Student: How can an antibody grip a site where greasy leucines lie among acidic and basic side chains? The target is the nodulation protein NolR from the Rhizobium/Agrobacterium group: MRIDTDFQEEARLLTLLANEKRLLIASLLLDNELNVGELAKRVGLSQSALSQHLARLREGNIVTTRRDAQTIYYSTMHYGVRKILSTLEEITDRSTKGLKAAS

The starting antibody Fv is: VH: EVQLVQSGAEVKKPGSSVKVSCKASGYTSRSYIMHWVRQAPGQGLEWIGEIISVNDVTKYNQKFKDRATLTVDKSTSTAYMELSSLRSEDTAVYYCARKSLLSAEGPEYVWGQGTLVTVSS VL: DIQMTQSPSSVSASVGDRVTITCKASQSINVSLAWYQQKPGKSPKLLIYKAGNLQSGVPSRFSDSGSGTDFTLTISSLQPEDFATYFCQQYLRLPWTFGGGTKVEIK

Co-folded model of the target and the binder:
């Protein structure tokens, strides 16, 4: 039974997504299964830079991998990622409508 | 509710180019993927390519890589598909399909109404 | 590229009939398949994706099954508004590829 009020898991999740590249990576991996080469091209990173971001996401249990012969494919089914992205869309939508109304 | 409104039908001669526009009404997010798909009369759907709005990275179907150009004008919330060196087999309805990068709900794209491009001599 | 082979190309059926449409991928696409309905002059309408995720407003008579390479769309009791063309799409990898379509016609 968990009774404490610490926010370690919640803060860790938010920290992992608090990066423009990792947000894009997570968004692409929710509905796609991509190898490192494909994902690097779509995110606009070198494979080495992408691998660093993927290592962080993997260590945080955000992404999963599947091996097909010599190729590793990344994807995510993470519920928290889905909910955070959906909430960010709602917040951005309200801000955009407010900005348009003000102008 | 986001709606996509595409430019009107066009009649083109072989060898020319066409540029189809796709404008989002009720603009809500600057972070999206726009796909372009075409459908020849009586035929199935064929993917042309995609453009990711946040970094302008494009991916093209190999069939179109030398003739198709996808762009986004962020100031007008409008995406464009240009196809050059037109041939009669390029006669088709061209669709744009948009999904927010912040939406996590499967392949739930908003589709434009389609733009008929007719290529004839 | 992942090839999508769809059959049959057409079905002649009556209201109330059960209609089954199949789609085969040339390599595994896991569950990343979508089914669309398209009526003449209209853009495609998404029906189902990721095996059993029925779109809001889509009647429960539509269902799908399968994973890997073999997929099936079923209309359990055909209604007048279901006469249309149906096709599958894999969205696991780019390029998107589509089945050739199945026209469901009034008998």
């Amino acid at each position: 039974m968990r009774i404490d009020t610490d926010f370690q898991e919640e803060a860790r999740l938010l920290t992992l997504l608090a990066n423009e590249k990792r947000l894009l990576i997570a968004s692409l991996l929710l509905d796609n299964e991509l190898n490192v080469g494909e994902l690097a091209k779509r995110v606009g990173l070198s494979q080495s830079a992408l691998s660093q971001h993927l290592a962080r996401l993997r260590e945080g249990n955000i992404v999963t991998t599947r091996r097909d012969a010599q190729t590793i494919y990344y994807s995510t089914m993470h519920y928290g990622v889905r909910k955070i992205l959906s909430t960010l869309e709602e917040i951005t939508d309200r801000s955009t409508k407010g900005l348009k109304a003000a102008s | 509710e986001v709606q996509l409104v595409q430019s009107g039908a066009e009649v083109k001669k072989p060898g020319s180019s066409v540029k189809v526009s796709c404008k989002a009404s009720g603009y809500t997010s600057r972070s999206y993927i726009m796909h372009w798909v075409r459908q020849a009369p009586g035929q199935g759907l064929e993917w042309i390519g995609e453009i990711i709005s946040v970094n302008d990275v494009t991916k093209y179907n190999q069939k179109f890589k030398d003739r198709a150009t996808l762009t986004v004008d962020k100031s007008t919330s409008t995406a464009y598909m240009e196809l050059s060196s037109l041939r009669s087999e390029d006669t088709a309805v061209y669709y744009c399909a948009r999904k927010s990068l912040l939406s996590a709900e499967g392949p739930e794209y908003v589709w434009g109404q389609g733009t008929l491009v007719t290529v004839s001599s | 590229d992942i090839q999508m082979t769809q059959s049959p190309s057409s079905v002649s059926a009556s209201v109330g009939d059960r209609v089954t449409i199949t789609c085969k991928a040339s390599q595994s696409i896991n569950v990343s398949l979508a089914w669309y309905q398209q009526k003449p002059g209209k853009s495609p309408k998404l029906l189902i994706y990721k095996a059993g995720n029925l779109q809001s407003g889509v009647p429960s008579r539509f269902s799908d099954s399968g994973s890997g390479t073999d997929f099936t769309l079923t209309i359990s009791s055909l209604q007048p508004e279901d006469f249309a063309t149906y096709f599958c799409q894999q969205y696991l990898r780019l390029p998107w590829t589509f089945g050739g379509g199945t026209k469901v016609e009034i008998k």

Tutor: It has to cover the leucines while leaving the charges partnered or in water. Every structure here is predicted, and every verdict on binding comes from scoring those models, not from measurement. Numbering is sequential along each chain. Antibody residues are labelled heavy-chain or light-chain, and unlabelled ones are the target's.

Student: What does the first round, heavy-chain L102F, do?

Tutor: Predicted affinity decreases, so the start remains the working design. The leucine, in CDR-H3, rests against L88 and E89. Phenylalanine keeps both, reaches L85 and adds a backbone hydrogen bond with S86, so the contacts don't explain the loss.

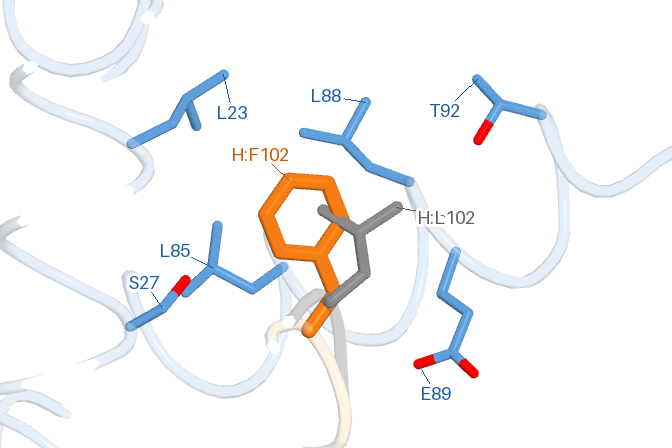
Heavy-chain L102F, with the old side chain gray, the new one orange, and target residues including L85, L88 and E89 blue. Only one of the repeated predictions is pictured each time, with dashes for its possible hydrogen bonds; the discussion ignores those that don't recur across predictions.

Student: And light-chain R93G, in CDR-L3?

Tutor: Predicted binding is stronger, and this becomes the working design. Arginine pairs with E33 and touches Y73, but sits near the positive R66. Glycine gives up these contacts, while light-chain N30 gains E33 and R66, and light-chain L92 reaches Y73. Less repulsion and more room may outweigh the lost salt bridge.

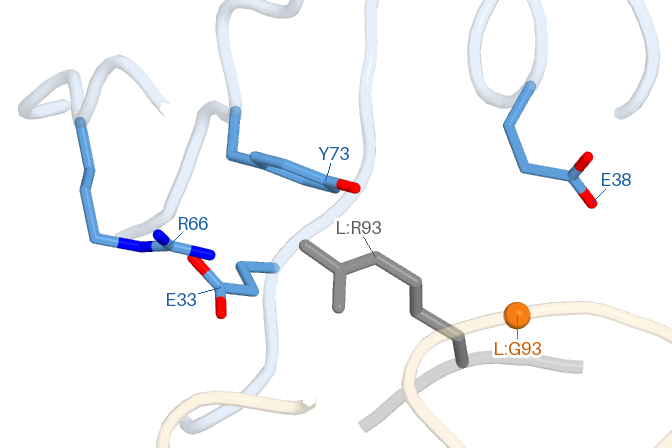
Light-chain R93G with E33, R66 and Y73.

Student: What about heavy-chain N55Y, in CDR-H2?

Tutor: Predicted affinity is far lower. Asparagine hydrogen-bonds to the backbone of R42 and V43, where a bulky ring probably cannot stand in for it. The variant has no reliable placement on the target.

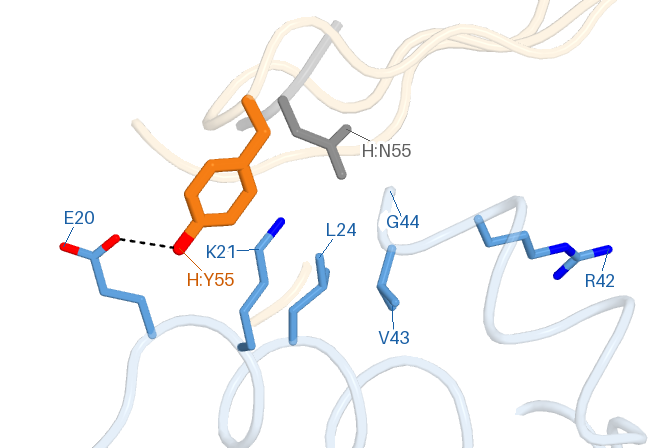
Heavy-chain N55Y with L24, R42 and V43.

Student: How does heavy-chain V57D/L102Y/S103H fare?

Tutor: It is far inferior by the score, and its pose is uncertain. The valine lies against R42, the leucine against L88 and E89, and the serine grazes L30 and E89. No single substitution can be blamed.

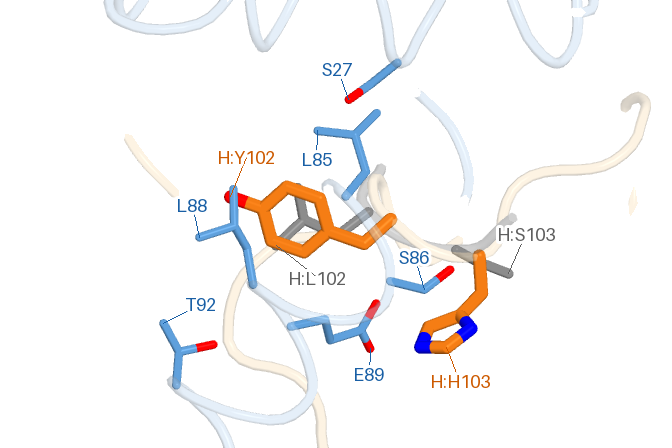
Heavy-chain L102Y/S103H with L85, L88 and E89.

Student: What comes of light-chain S32N, in CDR-L1?

Tutor: Predicted affinity is about the same, so serine stays. Asparagine turns a glancing contact with E33 into a hydrogen bond, but heavy-chain L102 loses L88, perhaps offsetting it.

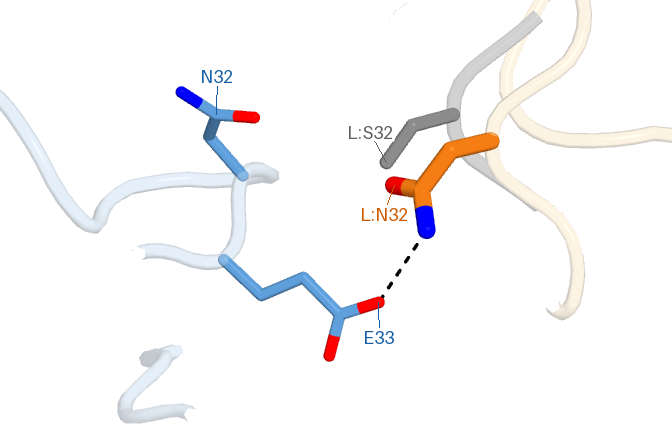
Light-chain S32N with the target's N32 and E33.

Student: And heavy-chain I52V/L102Y/G106E?

Tutor: Predicted binding is much weaker, with no dependable pose. The isoleucine leans on R42, the leucine on L88 and E89, and the glycine skims D31. Glutamate might repel D31, but this round cannot separate the causes.

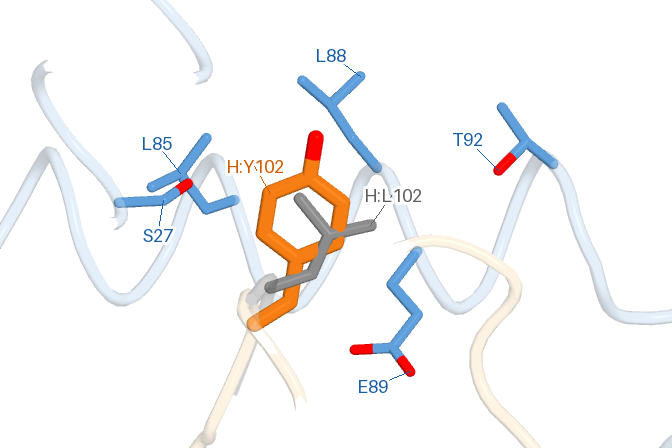
Heavy-chain L102Y with L85, L88 and E89.

Student: What happens with heavy-chain S29E/R30K/L102D?

Tutor: Predicted affinity decreases sharply. The original CDR-H1 pair only brushes E89 and T96, while the leucine covers L88 and E89. Two new acids near E89 could be repelled, though the model is too uncertain to show new contacts.

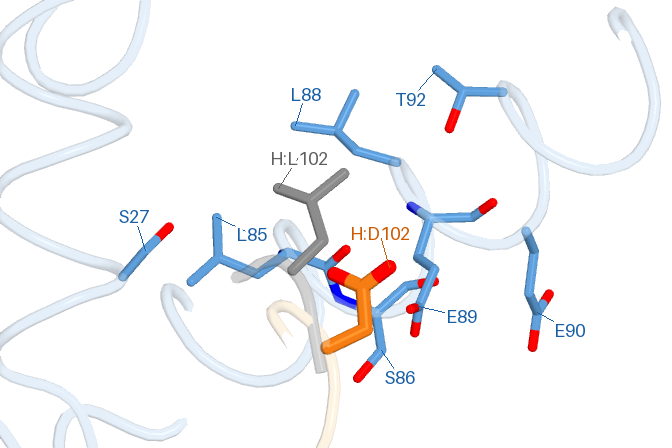
Heavy-chain L102D, laid onto the earlier pose, with L85, L88 and E89.

Student: And heavy-chain S29T?

Tutor: It is roughly level by the score and is not kept. Threonine settles against E89 and D93, where serine hardly reaches E89, but the extra contact brings no evident benefit.

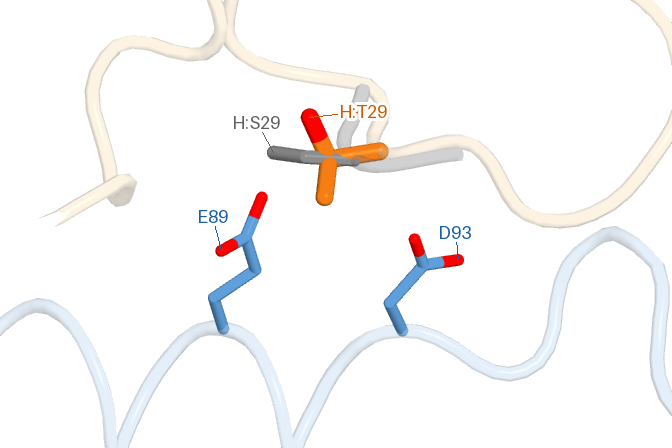
Heavy-chain S29T with E89 and D93.

Student: How about heavy-chain L101D with light-chain N30H/L92I?

Tutor: That is expected to hurt badly, and no trustworthy pose emerges. Heavy-chain L101 nestles against L24 and S27, where burying a charge is probably costly. The light-chain substitutions also put contacts with E33, R66 and Y73 at risk.

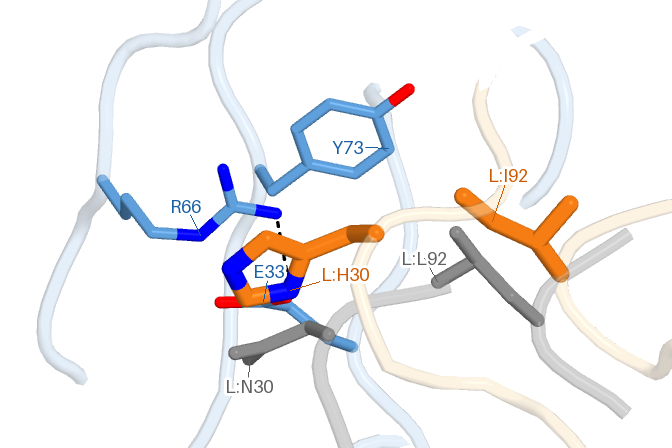
Light-chain N30H/L92I with E33, R66 and Y73.

Student: What does heavy-chain S29Y/P107D with light-chain S28H give?

Tutor: Lower predicted affinity. Tyrosine reaches E90 as well as E89, aspartate finds no partner, and histidine grazes D68 as serine does. The pose shifts, and despite new CDR-H1 hydrogen bonds, CDR-H3 loses bonds to E89 and S27 and its contact with L88, which may matter more.

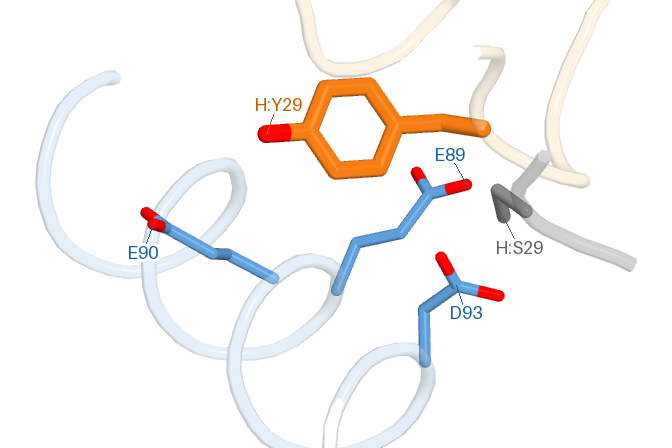
Heavy-chain S29Y with E89, E90 and D93.

Student: And heavy-chain E50Y/L101H with light-chain L92Y?

Tutor: Predicted binding is far weaker, and the new contacts are unresolved. The substitutions remove a salt bridge to R42 and replace leucines that touch L24 and S27, and E33 and Y73. Any of them could contribute.

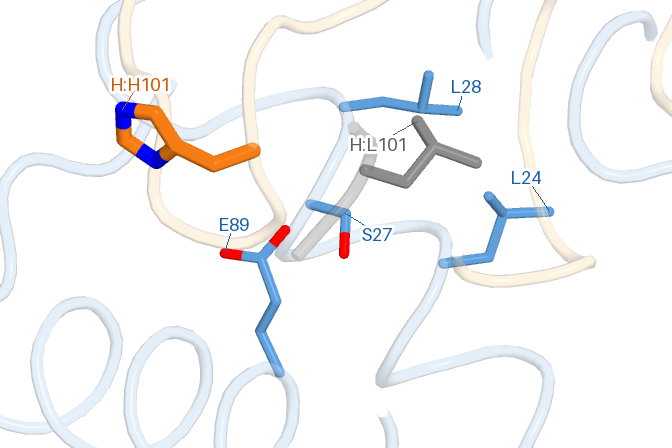
Heavy-chain L101H, laid onto the earlier pose, with L24, S27 and L28.

Student: What about heavy-chain S29T/S31K/L102Y?

Tutor: Predicted affinity increases, and all three enter the working design. Threonine now hydrogen-bonds to E89, lysine has no steady partner, and tyrosine meets L85 and E89 instead of L88 and E89. Some contacts with R82 and D31 are lost. The threonine alone changes little, and the tyrosine also appears in two losing combinations, so context may matter.

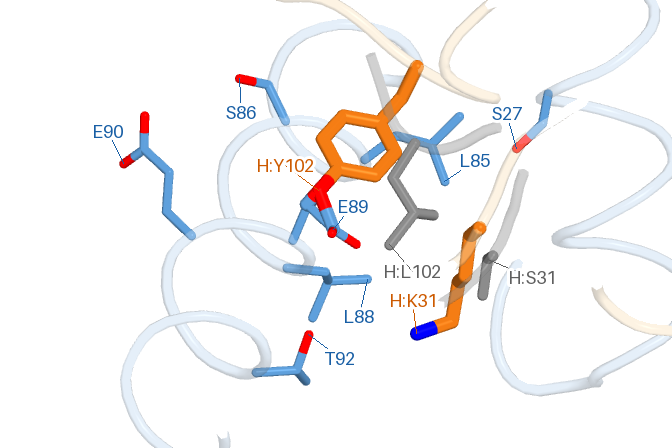
Heavy-chain S31K/L102Y with L85, L88, E89 and E90.

Student: Does light-chain G93T change anything?

Tutor: Predicted binding is essentially unchanged, so glycine stays. Neither residue holds the target, although heavy-chain S103 gains a hydrogen bond to R82. The earlier gain here probably reflects removing arginine more than a need for glycine.

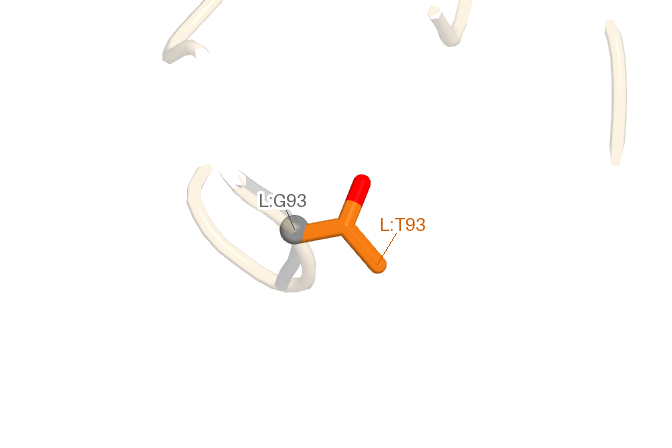
Light-chain G93T, with no target residue close enough to draw.

Student: How does heavy-chain T28K/K99Q with light-chain N30Y do?

Tutor: It is greatly inferior by the score. The heavy-chain substitutions add only faint contacts. Tyrosine touches E33 and R66 but lacks asparagine's hydrogen bond to E33, and heavy-chain Y27 no longer lies against D93. Those losses may contribute.

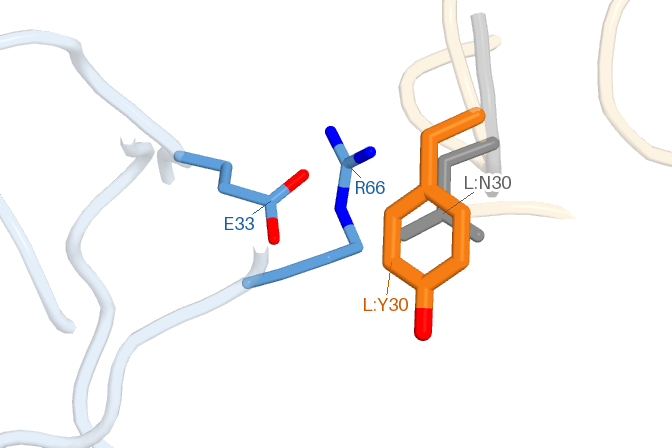
Light-chain N30Y with E33 and R66.

Student: And heavy-chain K31D?

Tutor: This substitution is expected to hurt. Neither side chain makes steady contact, but heavy-chain V54 loses L24. Swapping a positive charge for a negative one near the acidic stretch around E89 may also be unfavorable at a distance.

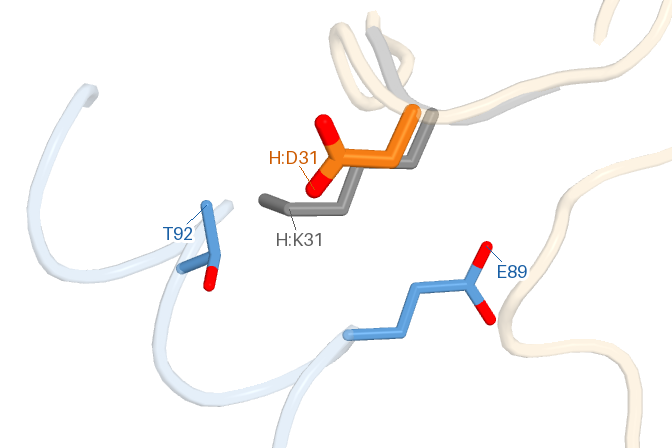
Heavy-chain K31D with E89 and T92.

Student: What follows from heavy-chain P107M/E108R with light-chain A51R?

Tutor: Predicted affinity is higher, and the working design takes all three. None of the new residues holds the target, and proline's contact with D31 disappears. However, the heavy-chain G106 backbone and light-chain Y49 gain hydrogen bonds to D31, and heavy-chain A104 regains R82. The effect looks indirect, perhaps through a resettled CDR-H3.

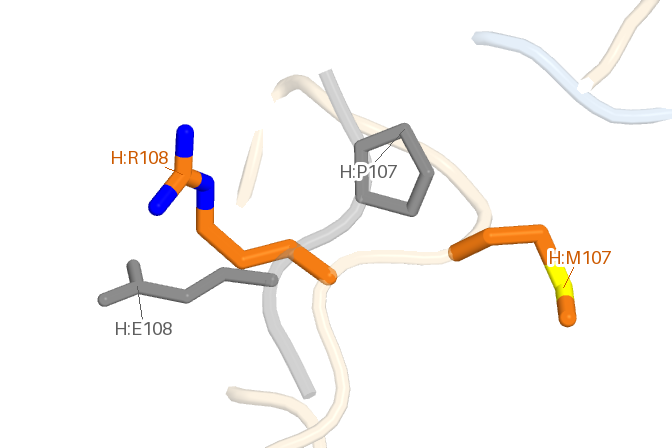
Heavy-chain P107M/E108R, with the old binder laid onto the new pose and no target residue close enough to draw.

Student: And heavy-chain I52Y/S100M/Y102F?

Tutor: Predicted affinity decreases steeply. The new tyrosine adds L24 to isoleucine's contacts, methionine loses serine's slight touch on E89, and phenylalanine trades L88 for S27. The pose shifts, and CDR-H3 loses backbone hydrogen bonds to S27 and D31, which a new salt bridge to D31 apparently cannot repay.

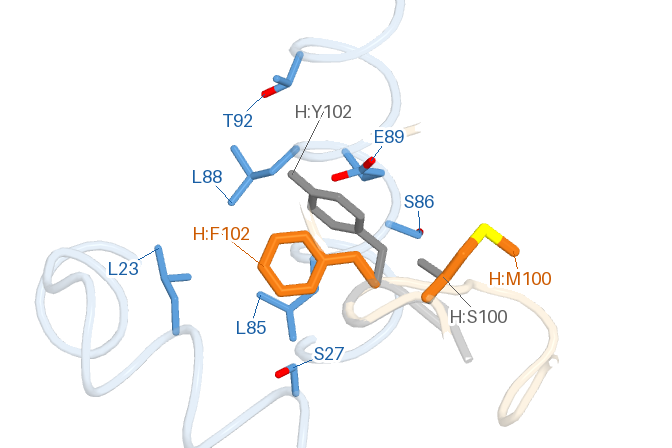
Heavy-chain S100M/Y102F with S27, L85, L88 and E89.

Student: What does heavy-chain N55M do?

Tutor: It makes predicted binding much weaker. Methionine touches L24, but cannot supply asparagine's hydrogen bond to the R42 backbone, and heavy-chain Y27 and V54 lose contacts too. Together with the tyrosine result, this suggests the position needs a compact hydrogen-bond donor.

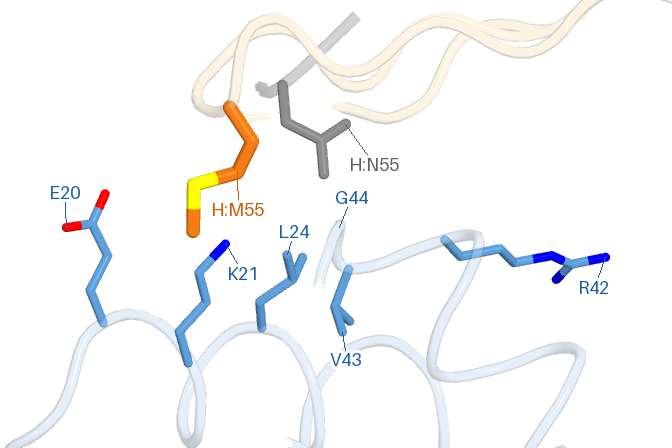
Heavy-chain N55M with L24, R42 and V43.

Student: Which design comes out best overall?

Tutor: The one carrying heavy-chain S29T/S31K/L102Y/P107M/E108R and light-chain A51R/R93G. It is far superior to the start by the score, and its interface is modelled with confidence: VH: EVQLVQSGAEVKKPGSSVKVSCKASGYTTRKYIMHWVRQAPGQGLEWIGEIISVNDVTKYNQKFKDRATLTVDKSTSTAYMELSSLRSEDTAVYYCARKSLYSAEGMRYVWGQGTLVTVSS VL: DIQMTQSPSSVSASVGDRVTITCKASQSINVSLAWYQQKPGKSPKLLIYKRGNLQSGVPSRFSDSGSGTDFTLTISSLQPEDFATYFCQQYLGLPWTFGGGTKVEIK

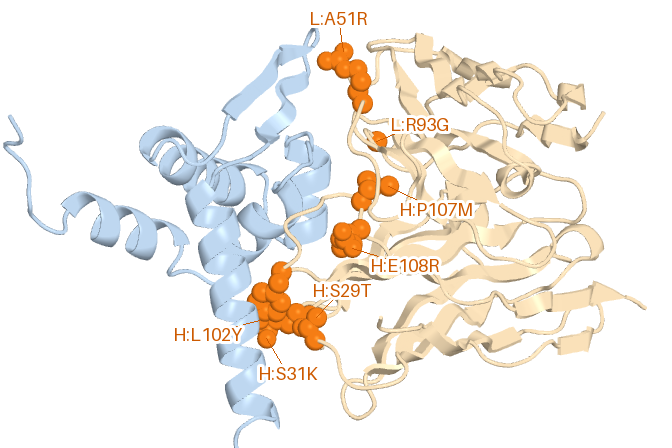
The final complex, with the target pale blue, the binder pale orange and side chains that differ from the start as orange spheres.

Student: So what does this target want from a binder?

Tutor: The predictions favor hydrophobic cover for its leucines: heavy-chain V54 and L101 on L24, heavy-chain I52 on L28, and heavy-chain Y102 across L85 and L88. Around that they favor well-placed polar partners. R42 takes an acid at heavy-chain 50, and its backbone an asparagine at heavy-chain 55. E33 pairs with light-chain N30, D93 with heavy-chain Y27, and D31 with the CDR-H3 backbone and light-chain Y49 and K50.

Single substitutions argue against arginine at light-chain 93, tyrosine or methionine at heavy-chain 55, aspartate at heavy-chain 31 and phenylalanine at heavy-chain 102. Combined substitutions suggest, less firmly, keeping acids away from heavy-chain 101 and 102. In these models, extra contact is seldom worth disturbing the existing backbone hydrogen bonds.